Mutational analysis of a nanobody designed against coenzyme F420:L-glutamate ligase

The target was an archaeal coenzyme F420:L-glutamate ligase, with the sequence: MNFEEVVKKRASVRKYSDKLPDIKNLIKCIEIANLAPSPGNIALIKYIIIEDQEKIDEIAEACQQDFIRGSQILIVVCSEQKNAETAYESRGKKYTKQHAGAVIEHLLLEITNLGMASCWVGAYSDMILKRILEIPEDIDIEAILPIGYQSRLDKTMQRKKPVLENRIFFGTWKNKYRKPYTKISD

The starting nanobody, numbered sequentially rather than by an antibody scheme, was: QVQLQESGGGLVQAGDSLRLSCTTSGSVSSLRERGWFRQAPGEEREFGASITSKGSIFYADSVKGRFTISRDNAKNTVYLQMNSLKAEDTAVYYCAALPKGLRYSEEKYVYWGQGTQVTVSS

Predicted structure:
């Protein structure tokens, strides 16, 4: 697949087949995700790969999103906010969240590129998940990514083309006017 | 070697409640979870609710908030309490079980009861 095809194919898939992803492909996805821009080249993002069905069930219950239990593997994406705060003080948290977003999108795109499917889960109880996964209090959970192969029963629809009319400005905020070039012709 | 027997179906009015029971004979300890599926006329059988051996509970979106699954381990029985019933809940309700050793999949339920009819009239 070329890049635009991957971007168009990536979708928030919530119904998965029982085919198990190859762990080597998931590690490849993480390698690609680590190419995302990072503030000051600080390695802020850590990953927990979960294959055990009982653990997946526990997490699905904690997220109150039952579709998660139908996935075959989870990746829990975490960040070390303290390291960013040490380097960038009060702005470190903002930079960590921006970096996490870039990493997660790289993950989702490479998962799609390799023929798998996923969903960005952002609604969960941090306290419960940290207890289940023994995550230290000073580590943030950025996302849960259920991963599998899209089921034929999934009804995920292609995203609509965005309407950009009020979202592109030239020069200054809300200026929609782009000055015409003065043509120099013979 | 595991047998499931449903009971409690019947005809009710919209808005009423009904409780289904599923009694298990045989080795309950061999089961990962027990649950309820339903099949409306002309439709595919669909997942409704389940409870795992460790007590975790899951619902389909169509019934969440209206149906409650529970169990009585002393009686090897799983219950489905159905409240605020609607005409679209009319279906044959099946008790089903997923053995230990299998990963979760709605397609991997192995043991099935005979089904009990629930009819909701308006």

All structures and changes in binding described here were predicted by computation, and none was measured.

The first design carried Arg103Asn in CDR3, where the arginine hydrogen-bonded to target Gln72 and to the backbones of target Glu51 and Gln72. Predicted affinity fell sharply, and the starting nanobody remained the parent. The variant could not be placed reliably on the target, probably because asparagine was too short to reach these partners.

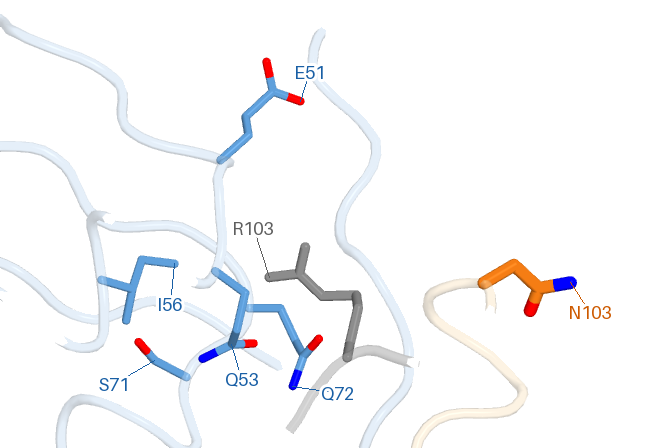
Arg103Asn laid onto the parent's pose near target Glu51, Gln53 and Gln72, with the old side chain gray, the new one orange and target residues blue. These views use one predicted model apiece and draw its polar contacts as dashes; the text goes by what most predictions agree on, which may be fewer bonds.

Glu33Tyr/Phe58Tyr replaced a CDR1 glutamate that formed a salt bridge with target Arg69 and a CDR2 phenylalanine that lay against target Asp57, Glu61, Asp66 and Arg69. The variant was expected to bind more weakly than the parent. No dependable complex emerged. Removing a charge partner of Arg69 was a plausible cause, although the two mutations were not separated.

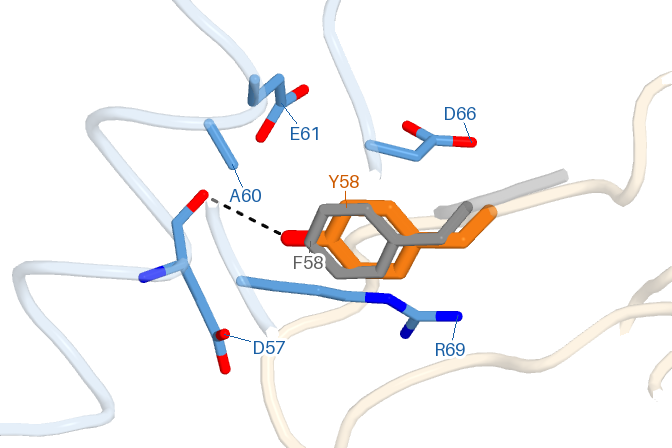
Phe58Tyr among target Asp57, Glu61, Asp66 and Arg69.

Phe58His/Tyr104Trp changed the same phenylalanine and a CDR3 tyrosine, which contacted target Gln53, Arg69 and Gly70 and bonded to Gln53 through its backbone. The model expected binding to fall. The binding mode was uncertain, but histidine may have offered too little nonpolar surface, or tryptophan too much bulk.

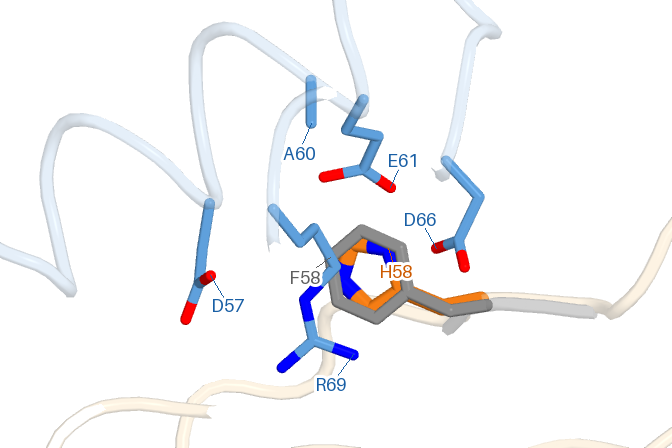
Phe58His among target Asp57, Glu61, Asp66 and Arg69.

Lys108Arg altered a CDR3 lysine that rested against target Asp18 in a salt bridge. The predicted consequence for complex formation was a gain, and this design became the parent. Arginine stayed against Asp18 but exchanged the salt bridge for hydrogen bonds to its backbone and to target Gln72, suggesting that the broader guanidinium group could span both sites. Binder Glu44 gained contacts with target Arg152 and Leu153, and binder Ser105 with Asp18, while binder Arg103 lost a bond to Gln72.

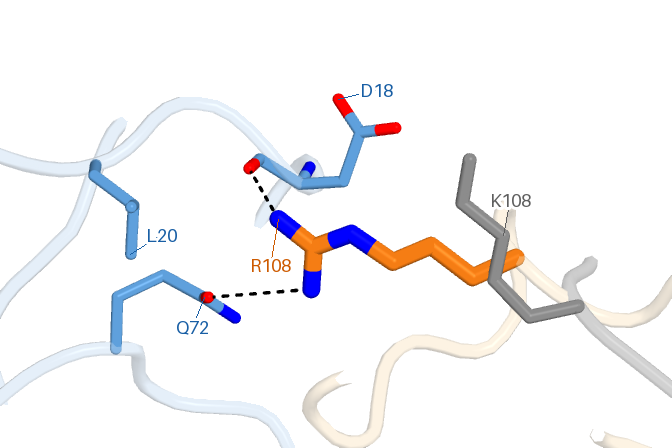
Lys108Arg beside target Asp18, Leu20 and Gln72.

Glu33Asp/Tyr59Phe shortened the acidic partner of target Arg69 and removed the hydroxyl from a CDR2 residue whose backbone bonded to target Asp66. Relative to the parent, the computed outcome was a gain, and both mutations were carried forward. Both interactions survived, and binder Asp61 acquired a salt bridge with target Arg14. Retaining the charge and the backbone bond probably made the changes tolerable, but neither could be credited individually.

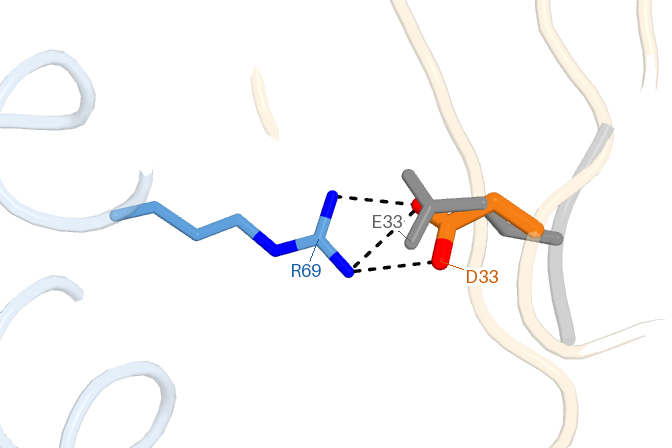
Glu33Asp beside target Arg69.

In Ser56Ala/Pro99Glu, the original CDR2 serine hydrogen-bonded to target Glu61, whereas the CDR3 proline had no persistent target contact. Predicted affinity went down. Alanine only grazed Glu61, and the new glutamate found no partner. Binder Arg32 shifted from target Gln53 to Asp57, and the bridge to target Arg14 disappeared. Either the missing hydrogen bond or an altered loop could have been responsible on this evidence.

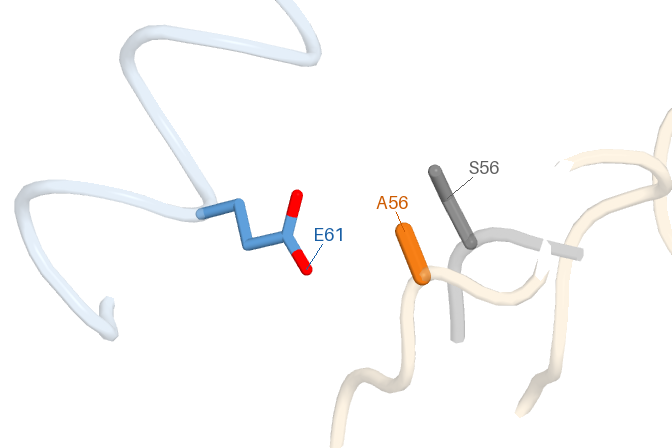
Ser56Ala beside target Glu61.

Ser50Thr/Glu107Gln changed a CDR2 serine that hydrogen-bonded to target Arg69 and a CDR3 glutamate that touched target Ser17 and Asp18, bonding to the latter's backbone despite their like charges. This variant was predicted to bind far more weakly than the parent. Both new residues made only marginal contact, and binder Arg32 and Glu44 also lost interactions. The added methyl group may have disturbed the bond to Arg69, and any relief of repulsion at position 107 apparently fell short of the losses.

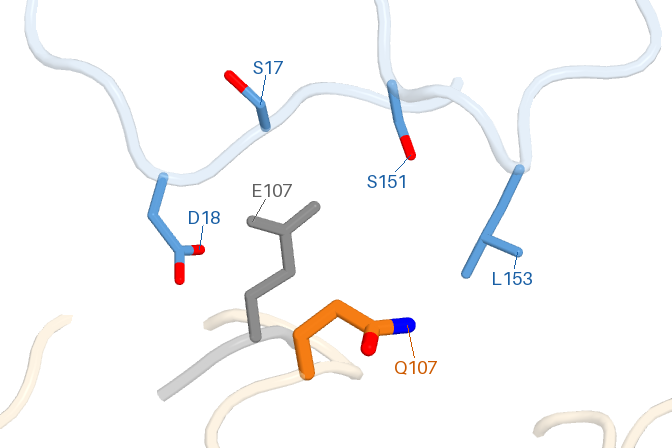
Glu107Gln near target Ser17, Asp18, Ser151 and Leu153.

Ser56Ala was then made alone, again removing the hydroxyl that bonded to target Glu61. The model expected binding to hold, and the parent was retained. Alanine scarcely reached Glu61, so the bond seemed dispensable, perhaps because water could replace it. This implicated Pro99Glu in the earlier loss.

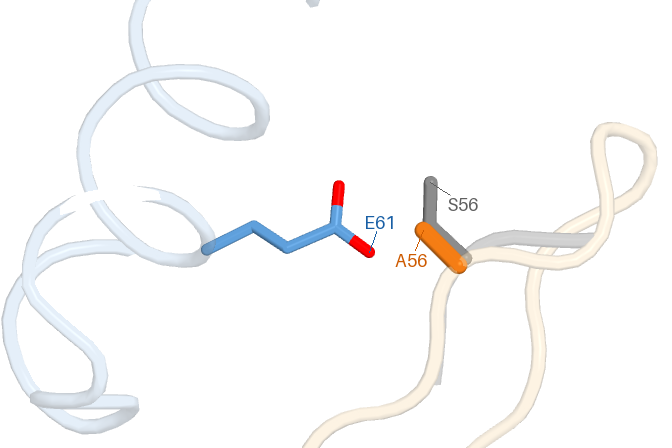
The single mutation Ser56Ala with target Glu61.

Arg32Lys/Glu107Tyr replaced the CDR1 arginine lying against target Gln53 and the glutamate beside target Ser17 and Asp18. The modelled effect on complex formation was a large loss. No reliable arrangement was found. Both designs that removed binder Glu107 had thus fared very poorly, which suggested that it mattered, although each carried a second mutation.

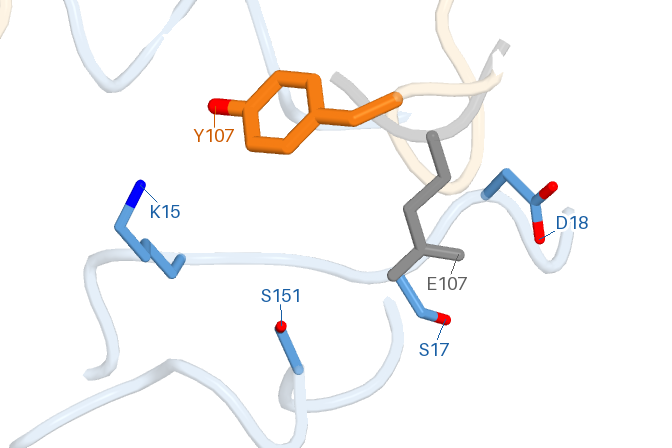
Glu107Tyr laid onto the parent's pose near target Lys15, Ser17, Asp18 and Ser151.

Pro99Glu alone changed the CDR3 proline that made no lasting contact with the target. Compared with the parent, the predicted result was a loss. Glutamate likewise stayed unengaged, but contacts shifted elsewhere: binder Phe47 met target Asp66, for example, while binder Phe59 lost its backbone bond to that residue. Because proline restricts backbone motion, it may have held CDR3 in a favorable shape.

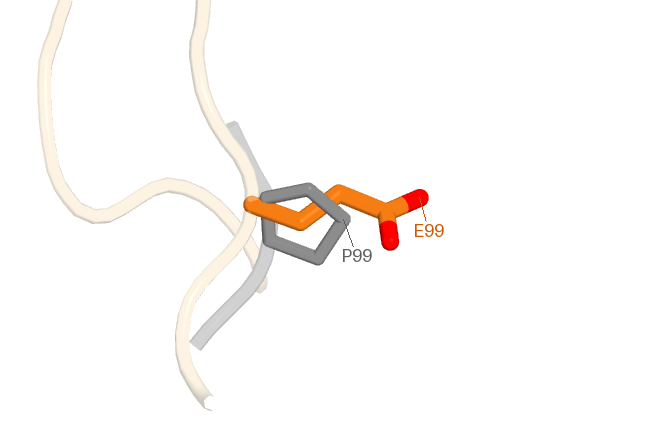
Pro99Glu, with no target residue close enough to be drawn.

Phe58Tyr/Val110Ala added a hydroxyl to the ring lying against target Asp57, Glu61, Asp66 and Arg69, and trimmed a CDR3 valine with no stable target contact. Computed affinity declined. Tyrosine hydrogen-bonded to Glu61 but no longer packed against it or Asp57, and alanine remained uninvolved. Binder Asp61 and Lys64 each lost a polar interaction, while binder Arg32 gained one. Since both designs containing Phe58Tyr fared worse, the new bond may have been a poor exchange for packing.

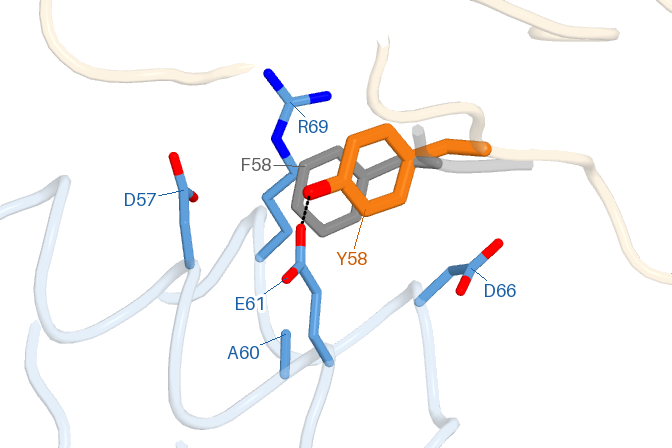
Phe58Tyr with target Asp57, Ala60, Glu61, Asp66 and Arg69.

Ser50Pro replaced the serine that hydrogen-bonded to target Arg69. The variant was expected to bind much more weakly than the parent. Its position on the target was unresolved. Proline lacks both the hydroxyl and a backbone amide hydrogen, so it may have broken the bond and distorted the local fold.

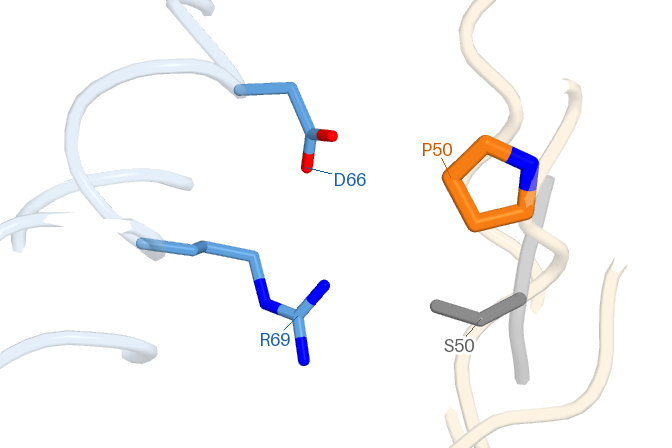
Ser50Pro near target Asp66 and Arg69.

Thr52Ser removed a methyl group from a CDR2 residue that only brushed target Arg69. The model expected essentially unchanged binding, and the mutation was not kept. Serine made similarly slight contact, and binder Arg103 regained its bond to target Gln72. The methyl group appeared to contribute little.

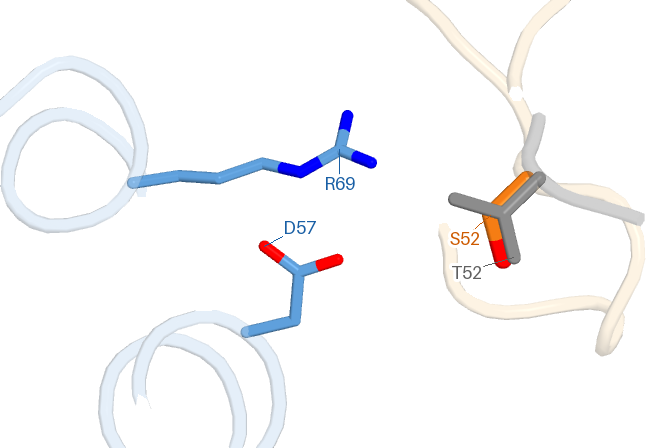
Thr52Ser near target Asp57 and Arg69.

Ser105Asn/Arg108Lys changed a CDR3 serine resting on target Asp18 and reverted the arginine that bonded to the Asp18 backbone and target Gln72. This made no appreciable difference to predicted complex formation, and the parent stood. Lysine restored the salt bridge with Asp18, while asparagine kept its packing there and bonded to the backbone of target Tyr16. That bond may have offset the loss of arginine, although several other contacts also shifted.

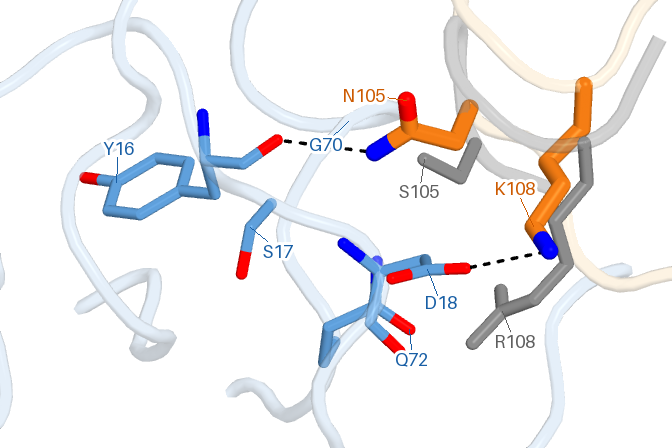
Ser105Asn/Arg108Lys near target Tyr16, Ser17, Asp18 and Gln72.

Leu102Arg/Val110Asp placed charges at two hydrophobic CDR3 positions, neither in regular contact with the target. Against the parent, the predicted outcome was a gain, and both mutations were adopted. Neither new residue engaged the target. Binder Phe58 gained contact with target Ala60, and binder Arg103 with target Gln53 and Gln72, while other contacts, including the bridge to target Arg14, were lost. Direct contacts did not explain the gain, which may have reflected a change in loop conformation.

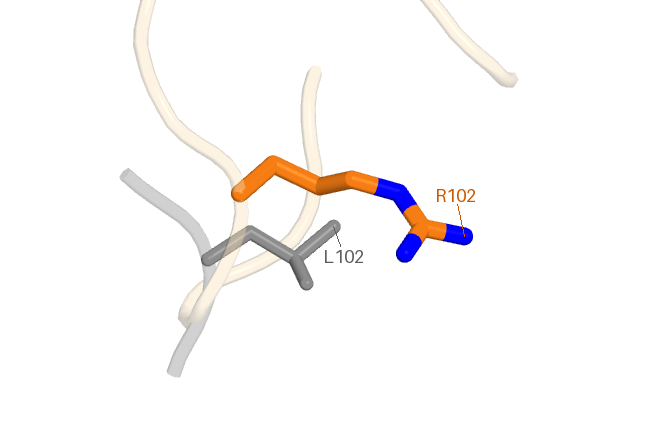
Leu102Arg, with no target residue near enough to be shown.

Phe58Met/Tyr109Met replaced the ring nestled among target Asp57, Ala60, Glu61, Asp66 and Arg69, together with a CDR3 tyrosine at the fringe of Arg69. Predicted affinity dropped steeply. No trustworthy complex was obtained. Flexible methionine may have failed to reproduce the flat surface of binder Phe58, or Tyr109 may have supported its own loop.

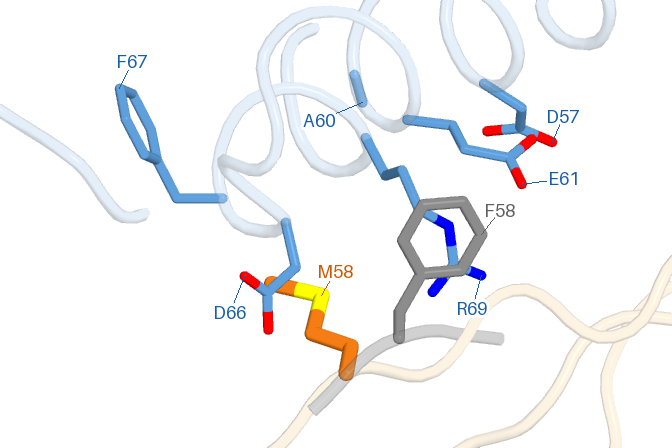
Phe58Met among target Asp57, Ala60, Glu61, Asp66, Phe67 and Arg69.

The best design overall was Glu33Asp/Tyr59Phe/Leu102Arg/Lys108Arg/Val110Asp, which was predicted to bind far better than the starting nanobody, with moderate confidence in its modelled interface. Its sequence was: QVQLQESGGGLVQAGDSLRLSCTTSGSVSSLRDRGWFRQAPGEEREFGASITSKGSIFFADSVKGRFTISRDNAKNTVYLQMNSLKAEDTAVYYCAALPKGRRYSEERYDYWGQGTQVTVSS

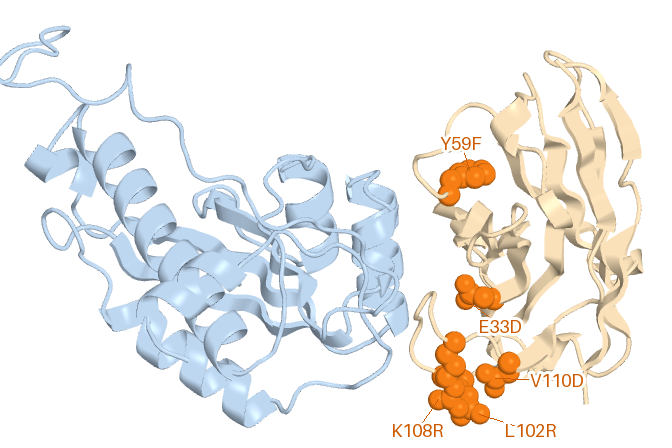
The final complex, with the target pale blue, the binder pale orange and the side chains that differ from the start as orange spheres.

Taken together, the predictions favored a binder that surrounded target Arg69 with an acidic residue at position 33, serine at 50, phenylalanine at 58 and tyrosine at 104. They also favored the reach of arginine at 103, toward target Glu51 and Gln72, and arginine at 108 beside target Asp18, although lysine served comparably when paired with Asn105. In the final complex, binder Arg108 formed a salt bridge with Asp18, and binder residues 105 to 107 engaged the target loops around Ser17 and Ser151. Away from direct contact, proline at 99 and the Arg102/Asp110 pair were preferred, while positions 52 and 56 tolerated smaller side chains.

The clearest changes to avoid were Arg103Asn, Ser50Pro and Pro99Glu, each of which weakened predicted binding by itself. The predictions also argued against replacing binder Phe58 or Glu107, though that evidence came only from paired mutations.